Designing an antibody Fv against head decoration protein D

A glutamate, the first of three consecutive acidic residues in a short helical turn, stands out among the strands and loops of this binding site. The target is a Glycomyces protein annotated as bacteriophage lambda head decoration protein D, possibly a single domain of it.

Target sequence: MKLKLDVSDVTFMVSLAPVAKEYDGKHQTDKDGSLKWTTELIALGSSEDEGASVIKVVTTGEKPNLPKGQPVSVVDLEAVPWVSKQGTLGTAYRAAAINLAKAGK

Starting Fv: VH: QVKLVESGGGVVQPGRSLRLSCEASGFTSRIKGMHWVRQAPGKGLEWVAVIWFNAGIIYYADSVKGRFTISRDNSKNTVFMQMDSLRAEDTAVYYCHRRRVIDGQWVDYWGQGTLVTVSS VL: DIQMTQSPSTLSASVGDRVTITCRASQFIENKLAWYQQKPGKAPKLLIYKASTLASGVPSRFSGSGSETHFTLTISSLQPDDVATYYCQELFSLSFTFGQGTKVEIK

Modelled complex:
Amino acid sequence: MKLKLDVSDVTFMVSLAPVAKEYDGKHQTDKDGSLKWTTELIALGSSEDEGASVIKVVTTGEKPNLPKGQPVSVVDLEAVPWVSKQGTLGTAYRAAAINLAKAGK
Amino acid sequence: QVKLVESGGGVVQPGRSLRLSCEASGFTSRIKGMHWVRQAPGKGLEWVAVIWFNAGIIYYADSVKGRFTISRDNSKNTVFMQMDSLRAEDTAVYYCHRRRVIDGQWVDYWGQGTLVTVSS
Amino acid sequence: DIQMTQSPSTLSASVGDRVTITCRASQFIENKLAWYQQKPGKAPKLLIYKASTLASGVPSRFSGSGSETHFTLTISSLQPDDVATYYCQELFSLSFTFGQGTKVEIK
């Protein structure tokens, strides 16, 4: 089950620059052969009182140019809950794109 | 009633170390984040670092990265900043700063500041 | 890093005057902009957050406007109690950059 997330009040900042998403040392692809990339983001809600969240977001295609510390917008963020064989709960995140915030016009 | 108090400032020579403390009191819940902000005498405000305890995230300004280290005591009501390899340009009043939302509005808290002087 | 440029550096005005201070970001920061007031020997105090929302207990003569890269703080009628230095800060990136400050004086 995929959950589409409303992030209109969330500020995203790059915690770690994009790296290849790997399994068994191999750079993973989607079914169309597009390369997968993982970017670690800090997510701040509308209030700093709640602290911060860290999420790892997967995109496909061209490696995003996302330097650490930069603010970004996240397009079509989805959460995919999963359960391990041992019954541990987790969440995978994916997005259509992660973009640097525009330079001032 | 609710307040932040910095301590540990003083006069030291370049290359020496100091440890600052920020004690939070009167808060009803565990603090989740804290900023350090400094102000050189007669100058503007400069952001130094943030710690978000709930995520285990710490970020430092480039000017202090590798020299300053934030930690918290086991009670989680005191935040420390260890300042190593101090330089003359680190001379400033150091504030701890936290922001909360109360009844839908932001409320910020600052300590009174602690003066660090780095001079030979 | 995001650069935050305030103008003017110093402003002198009469009691009752309308005062405007500007803050320009080197890149888009949405409305993630705060304004602070600092009196000599005191810690800063939050005036405005999210570019235009007045913080609790702040007099209504203070207002903020702007978005994206250009922001203003306005004091509709300057009072003696408003003599202070004013700072903007971006809350959009991990730089959390302050502007260099605007000192407001009464002539």

All structures and binding effects described here are computed predictions, and none is an experimental observation. Numbering runs sequentially along each chain, without an antibody numbering scheme. Binder residues are marked VH or VL, and unmarked residues belong to the target.

The starting design serves as the current lead until a mutant improves on it. Its CDR-H3 arginines pair with E48 and D49, CDR-H2 lies against I42, L44 and A52, and CDR-L3 covers M13 and P71.

The first mutant changes S to D at VL position 93, in CDR-L3, and predicted affinity falls. Both side chains rest against P71, but neighbouring VL L94 loses contact with I42. A charge may be poorly accommodated beside the nonpolar proline ring. Serine stays.

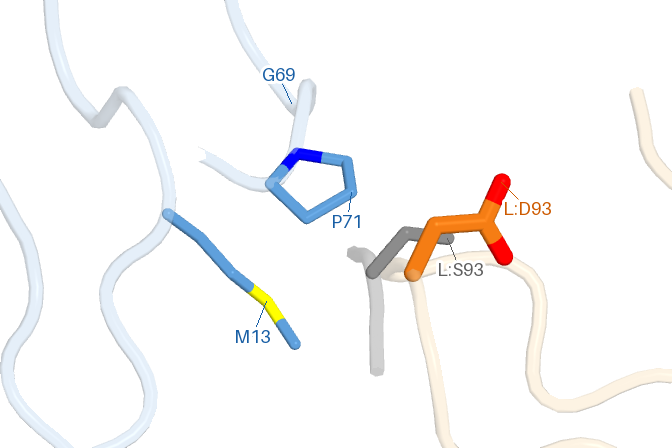
S to D at VL 93 near target M13, G69 and P71, with the old side chain gray, the new one orange and target residues blue. In every panel, a dashed line is a polar contact in that particular model; the discussion ignores those that don't recur across predictions.

The next mutant combines K to T at VH position 32, S to L at VL position 93 and L to W at VL position 94. Predicted affinity is far lower. In the current lead, VH K32 in CDR-H1 meets E50 and G51, VL S93 meets P71, and VL L94 lies among M13, I42 and G69. The mutant cannot be placed reliably and is dropped. Crowding in CDR-L3 is plausible, but no single substitution can be blamed.

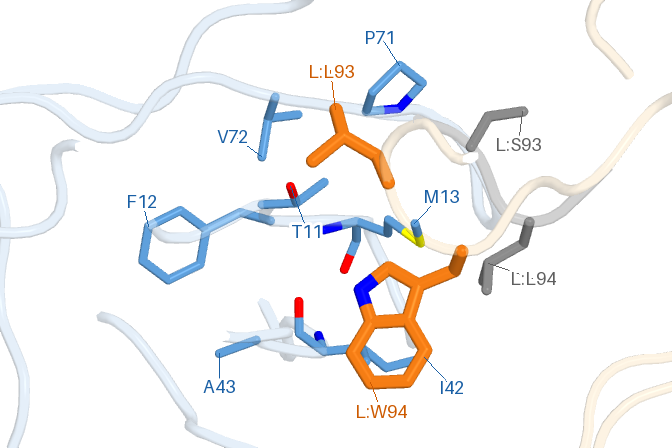
S to L at VL 93 and L to W at VL 94, laid onto the earlier pose near target M13, I42 and P71.

Together, V to N at VH position 101, F to E at VL position 28 and L to T at VL position 91 are predicted to be neutral. VH N101 loosens the CDR-H3 contact with S47. VL T91 gains a backbone hydrogen bond to T11 as VL K32 loses its own bond there. VL E28 keeps the backbone pairing between CDR-L1 and K102, which presumably needs no particular side chain. None is retained.

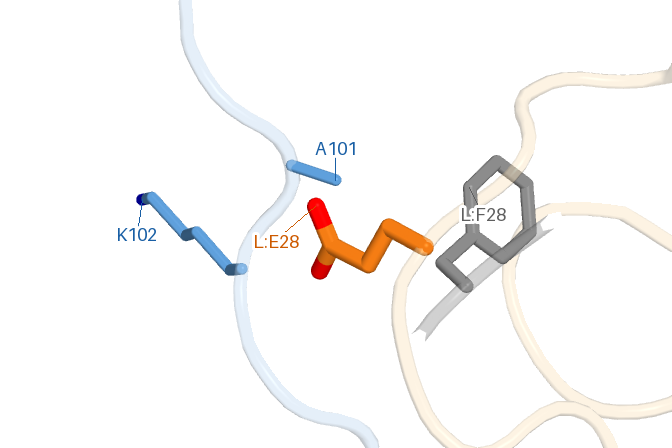
F to E at VL 28, beside target A101 and K102.

Changing R to H at VH position 100, in CDR-H3, leaves predicted affinity about the same. Histidine still lies against D49 and replaces the salt bridge with a hydrogen bond, apparently an adequate exchange. The current lead keeps arginine.

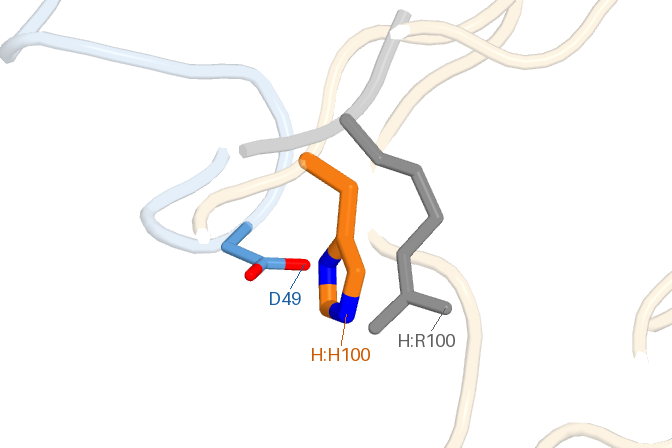
R to H at VH 100, beside target D49.

In the same loop, R to Y at VH position 98 is predicted to be neutral. Tyrosine only grazes D49, where arginine forms a salt bridge. That ion pair may contribute little, as often happens when water competes for the charges. The substitution is set aside.

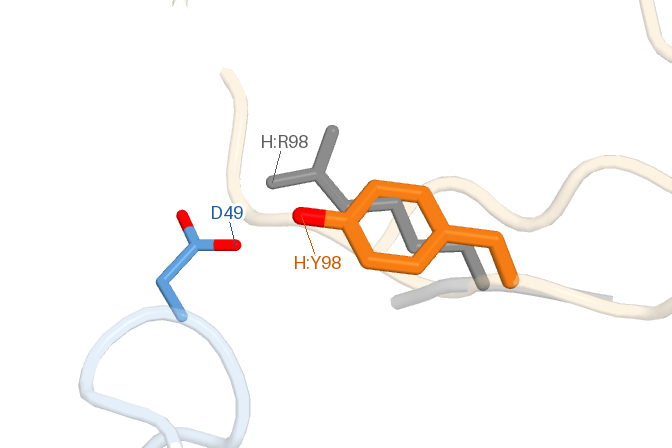
R to Y at VH 98, beside target D49.

With F to Y at VL position 92, in CDR-L3, predicted affinity holds steady. Either aromatic ring covers P71 and A101, and the added hydroxyl finds no partner on the target. Phenylalanine remains.

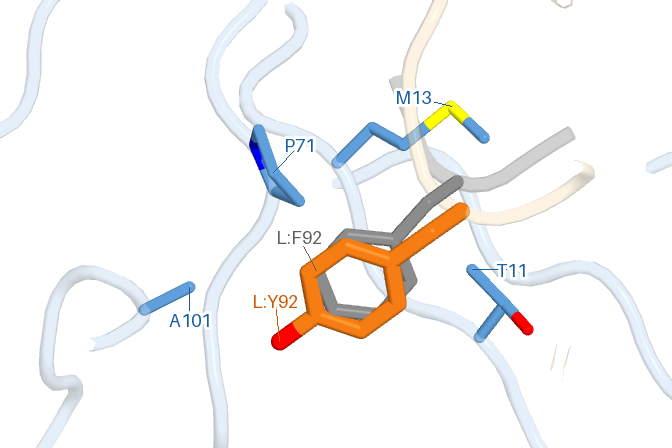
F to Y at VL 92, among target T11, M13, P71 and A101.

Substituting Q to N at VL position 27, in CDR-L1, has little predicted effect. The shorter amide gives up glutamine's packing against A103 and merely brushes A101 through A103, suggesting that this peripheral contact matters little. The current lead is unchanged.

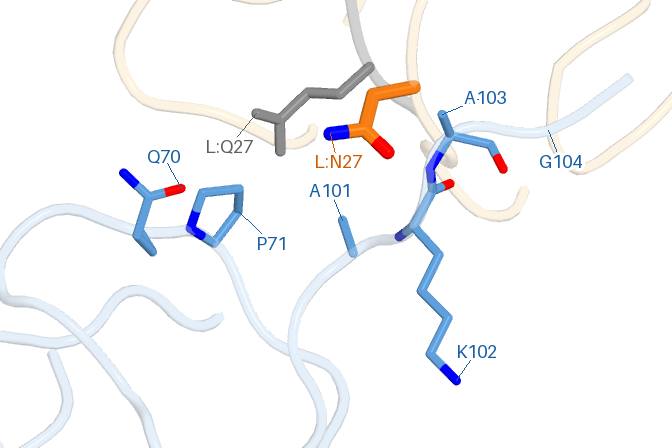
Q to N at VL 27, near target P71 and A101 through G104.

The substitution N to D at VH position 54, in CDR-H2, is predicted to be neutral. Asparagine touches G51 and hydrogen bonds to the A52 backbone, whereas aspartate makes no lasting contact. The contacts do not explain why this loss is tolerated. Asparagine is kept.

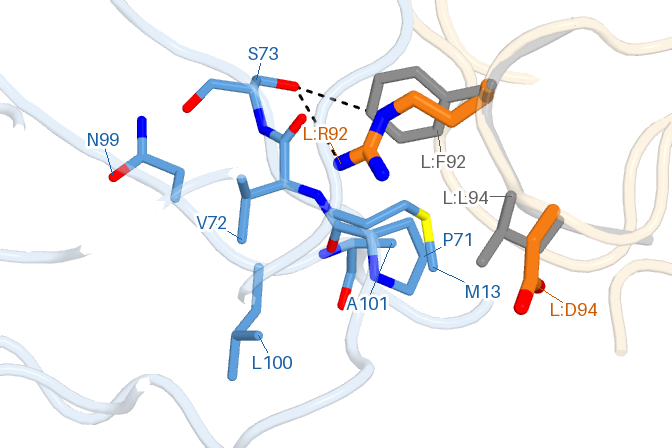
N to D at VH 54, near target E50, G51 and A52.

A CDR-L3 mutant carries F to R at VL position 92, L to D at VL position 94 and F to Y at VL position 96. Predicted affinity is about the same. The pose shifts, and VL R92 stretches along P71, V72 and A101, hydrogen bonding to S73 and the P71 backbone. VL D94 keeps M13 but loses I42 and G69, while VL Y96 leaves M13. New polar contacts may offset lost hydrophobic ones. The mutant is not carried forward.

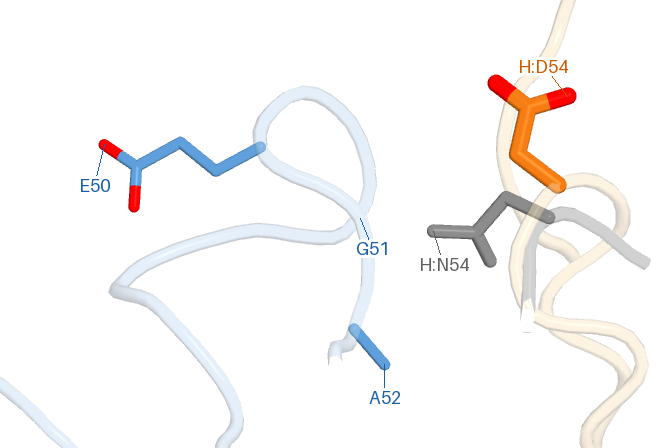
F to R at VL 92 and L to D at VL 94 near target M13, P71, S73 and A101, with the old binder laid onto the new pose.

With L to M at VL position 94, predicted affinity rises. Methionine keeps M13 and reaches L44 in place of I42 and G69. Elsewhere, VH Y59 moves onto M13, VH R98 meets E48, and VH R99 pairs its backbone with that of E48. The gain may owe as much to this resettling as to the flexible side chain itself. This mutant becomes the current lead.

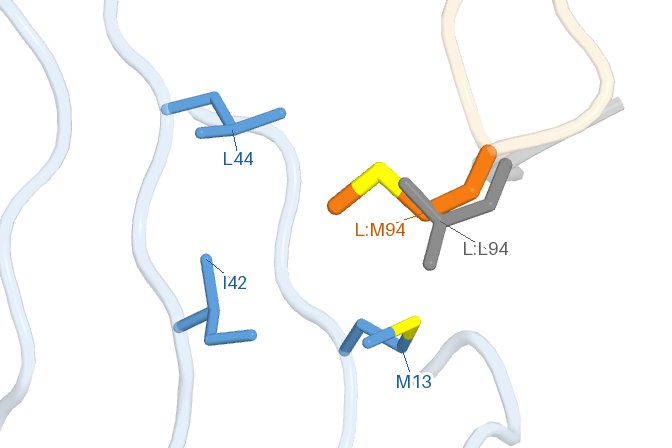
L to M at VL 94 near target M13, I42 and L44, with the old binder laid onto the new pose.

Changing A to Y at VH position 55, in CDR-H2, is predicted to be strongly beneficial. Alanine reaches only A52, while tyrosine covers S53 too, probably burying more of that strand. Around the acidic turn, VH R98 gains a salt bridge and VH K32 a backbone hydrogen bond to E48, as VH H35 lets go of it. The tyrosine joins the current lead.

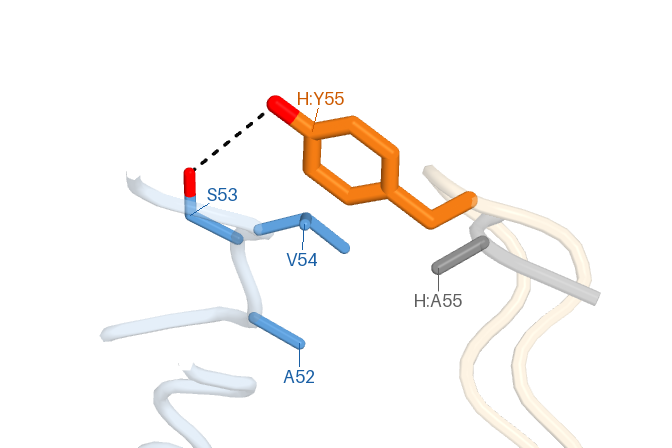
A to Y at VH 55, beside target A52, S53 and V54.

The next mutant combines R to T at VH position 30, W to R at VH position 52 and N to G at VL position 31. Predicted affinity is higher. In CDR-H2, VH R52 preserves tryptophan's packing against L44, E48 and A52 and adds hydrogen bonds to the backbone of G45, S47 and G51, whose carbonyls suit a guanidinium group. VH position 30 only grazes E48 and VL position 31 makes no stable contact, so arginine is the likeliest contributor, although it is not tested alone. All three enter the current lead.

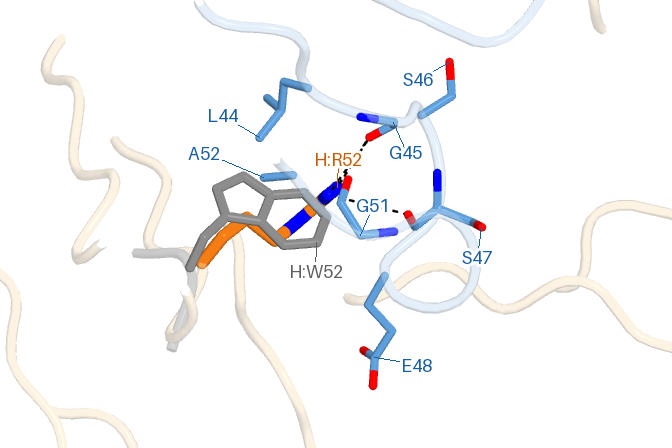
W to R at VH 52, beside target L44 through E48, G51 and A52.

For F to L at VL position 92, the predicted effect is negative. Phenylalanine by now spans P71, V72, S73 and A101, a surface that leucine only skims. Hydrophobicity without sufficient reach seems inadequate here, and the ring stays.

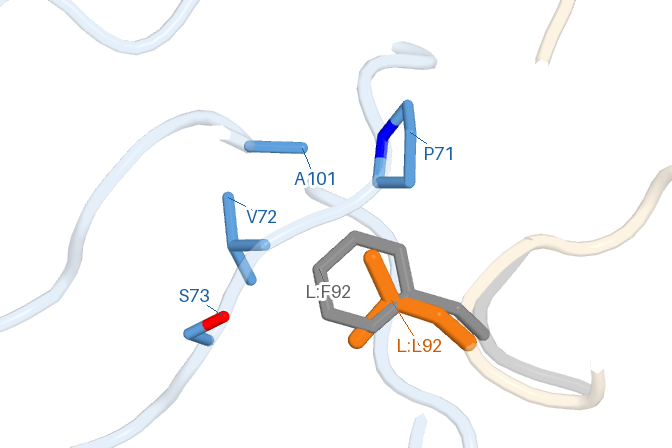
F to L at VL 92, beside target P71, V72, S73 and A101.

Changing S to T at VL position 93 leaves predicted affinity essentially level. Threonine rests against P71 as serine does, suggesting that another small, uncharged residue fits. The salt bridge from VL K50 to D9 disappears without evident cost. Serine is retained.

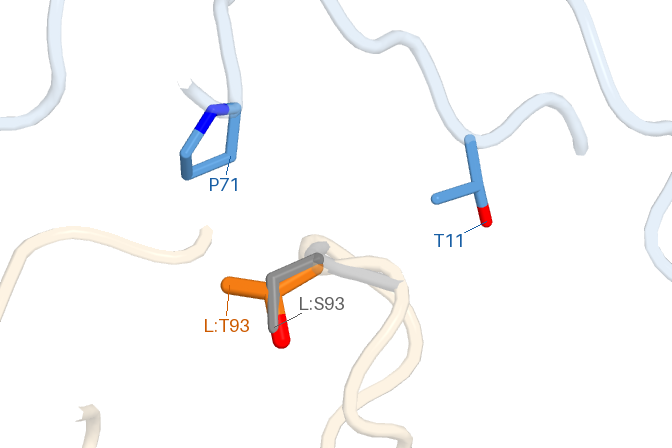
S to T at VL 93, near target T11 and P71.

With F to V at VL position 92, predicted affinity falls sharply. Valine loses V72, S73 and A101 and hardly reaches P71. The decline from phenylalanine through leucine to valine suggests that reach matters, which also fits the earlier tolerance of tyrosine and, in a combined mutant, arginine. The current lead stands.

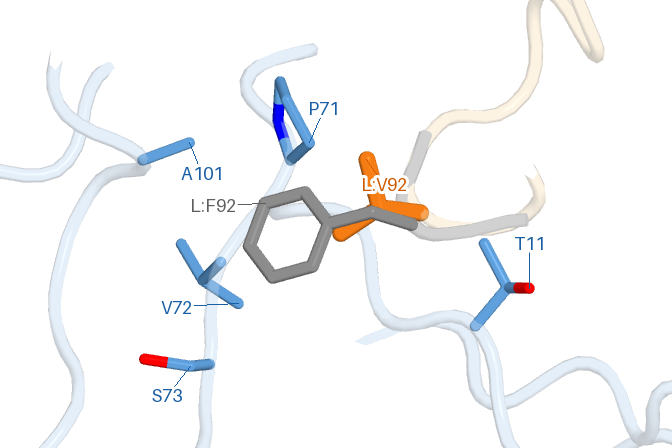
F to V at VL 92, near target P71, V72, S73 and A101.

Another mutant joins R to W at VH position 52, M to L at VL position 94 and F to R at VL position 96. It is much less likely to bind, by the model. VH W52 lacks arginine's hydrogen bonds to the target backbone, and VH K32 loses E48. VL L94 gives up T11 and I42, while VL R96 trades packing against T11 and L44 for a hydrogen bond to T11. Both the lost bonds and a charge beside a hydrophobic patch could contribute. The mutant is discarded.

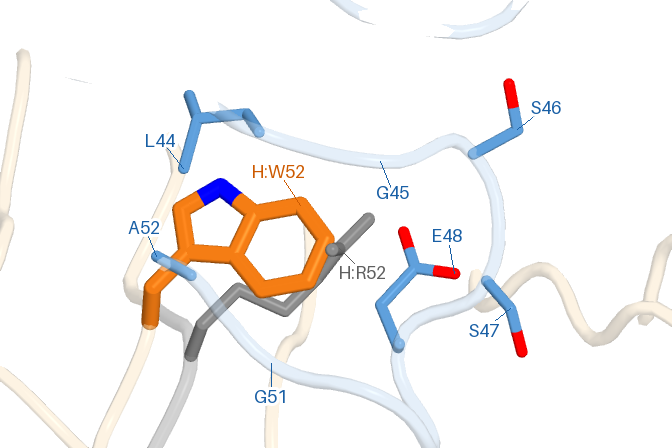
R to W at VH 52, beside target L44 through E48, G51 and A52.

Alone, M to L at VL position 94 is predicted to be neutral. Leucine loses I42 but holds T11, M13 and L44. Methionine's earlier advantage thus seems to depend on its surroundings, and the preceding mutant's decline probably involves its other substitutions. Methionine stays.

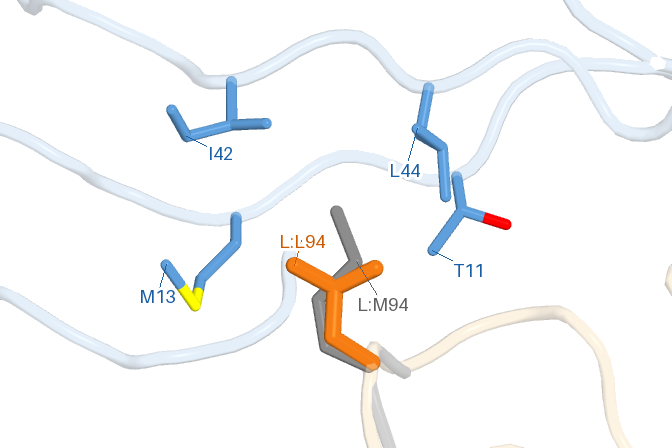
M to L at VL 94, among target T11, M13, I42 and L44.

The substitution S to P at VL position 93 is predicted to be strongly deleterious. Serine sits against P71, but the mutant has no dependable pose in which to compare contacts. Proline restricts the backbone and removes an amide hydrogen, so it may distort CDR-L3. It is not adopted.

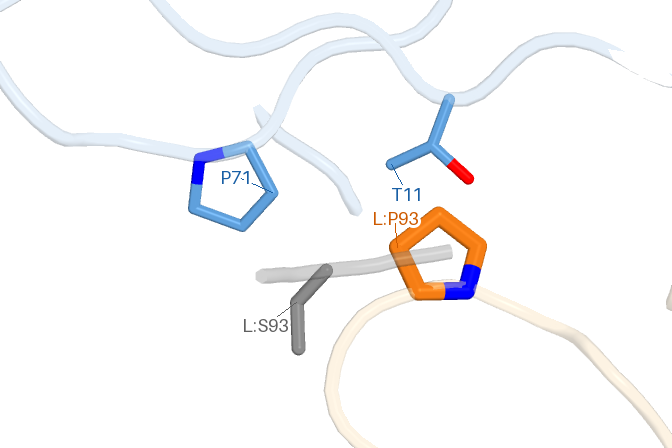
S to P at VL 93, near target T11 and P71.

The best design overall carries VH T30, R52 and Y55 with VL G31 and M94. Its predicted affinity is far higher than that of the starting design, and its interface is modelled with confidence.

Final Fv: VH: QVKLVESGGGVVQPGRSLRLSCEASGFTSTIKGMHWVRQAPGKGLEWVAVIRFNYGIIYYADSVKGRFTISRDNSKNTVFMQMDSLRAEDTAVYYCHRRRVIDGQWVDYWGQGTLVTVSS VL: DIQMTQSPSTLSASVGDRVTITCRASQFIEGKLAWYQQKPGKAPKLLIYKASTLASGVPSRFSGSGSETHFTLTISSLQPDDVATYYCQELFSMSFTFGQGTKVEIK

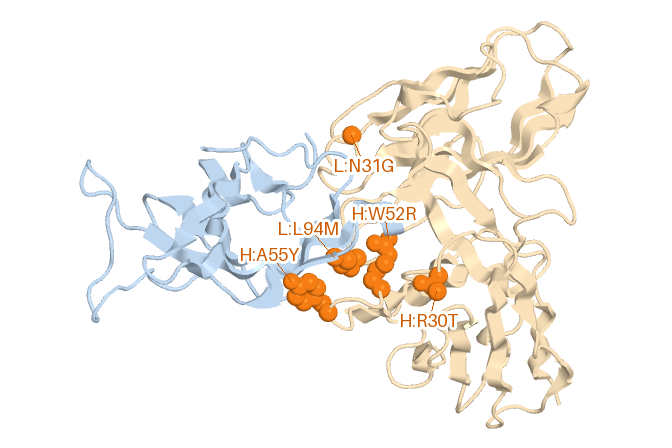
The final complex, with the target pale blue, the binder pale orange and side chains that differ from the start as orange spheres.

The predictions favor a binder that surrounds the acidic turn and covers the adjoining strands. Tyrosine at VH 55, over A52 and S53, gives the clearest single gain. Arginine at VH 52 appears to suit the backbone between G45 and G51, although that evidence comes from combined substitutions. The CDR-H3 arginines engage E48 and D49, but either starting salt bridge to D49 can be given up individually.

In CDR-L3, the predictions favor a long or aromatic side chain at VL 92 across P71 and A101, serine or threonine at VL 93, and methionine or leucine at VL 94 against M13 and L44. Phenylalanine is the safer choice at VL 96. They argue against shorter branched residues at VL 92, aspartate or proline at VL 93 and, less certainly, enlarging VL 93 and 94 together.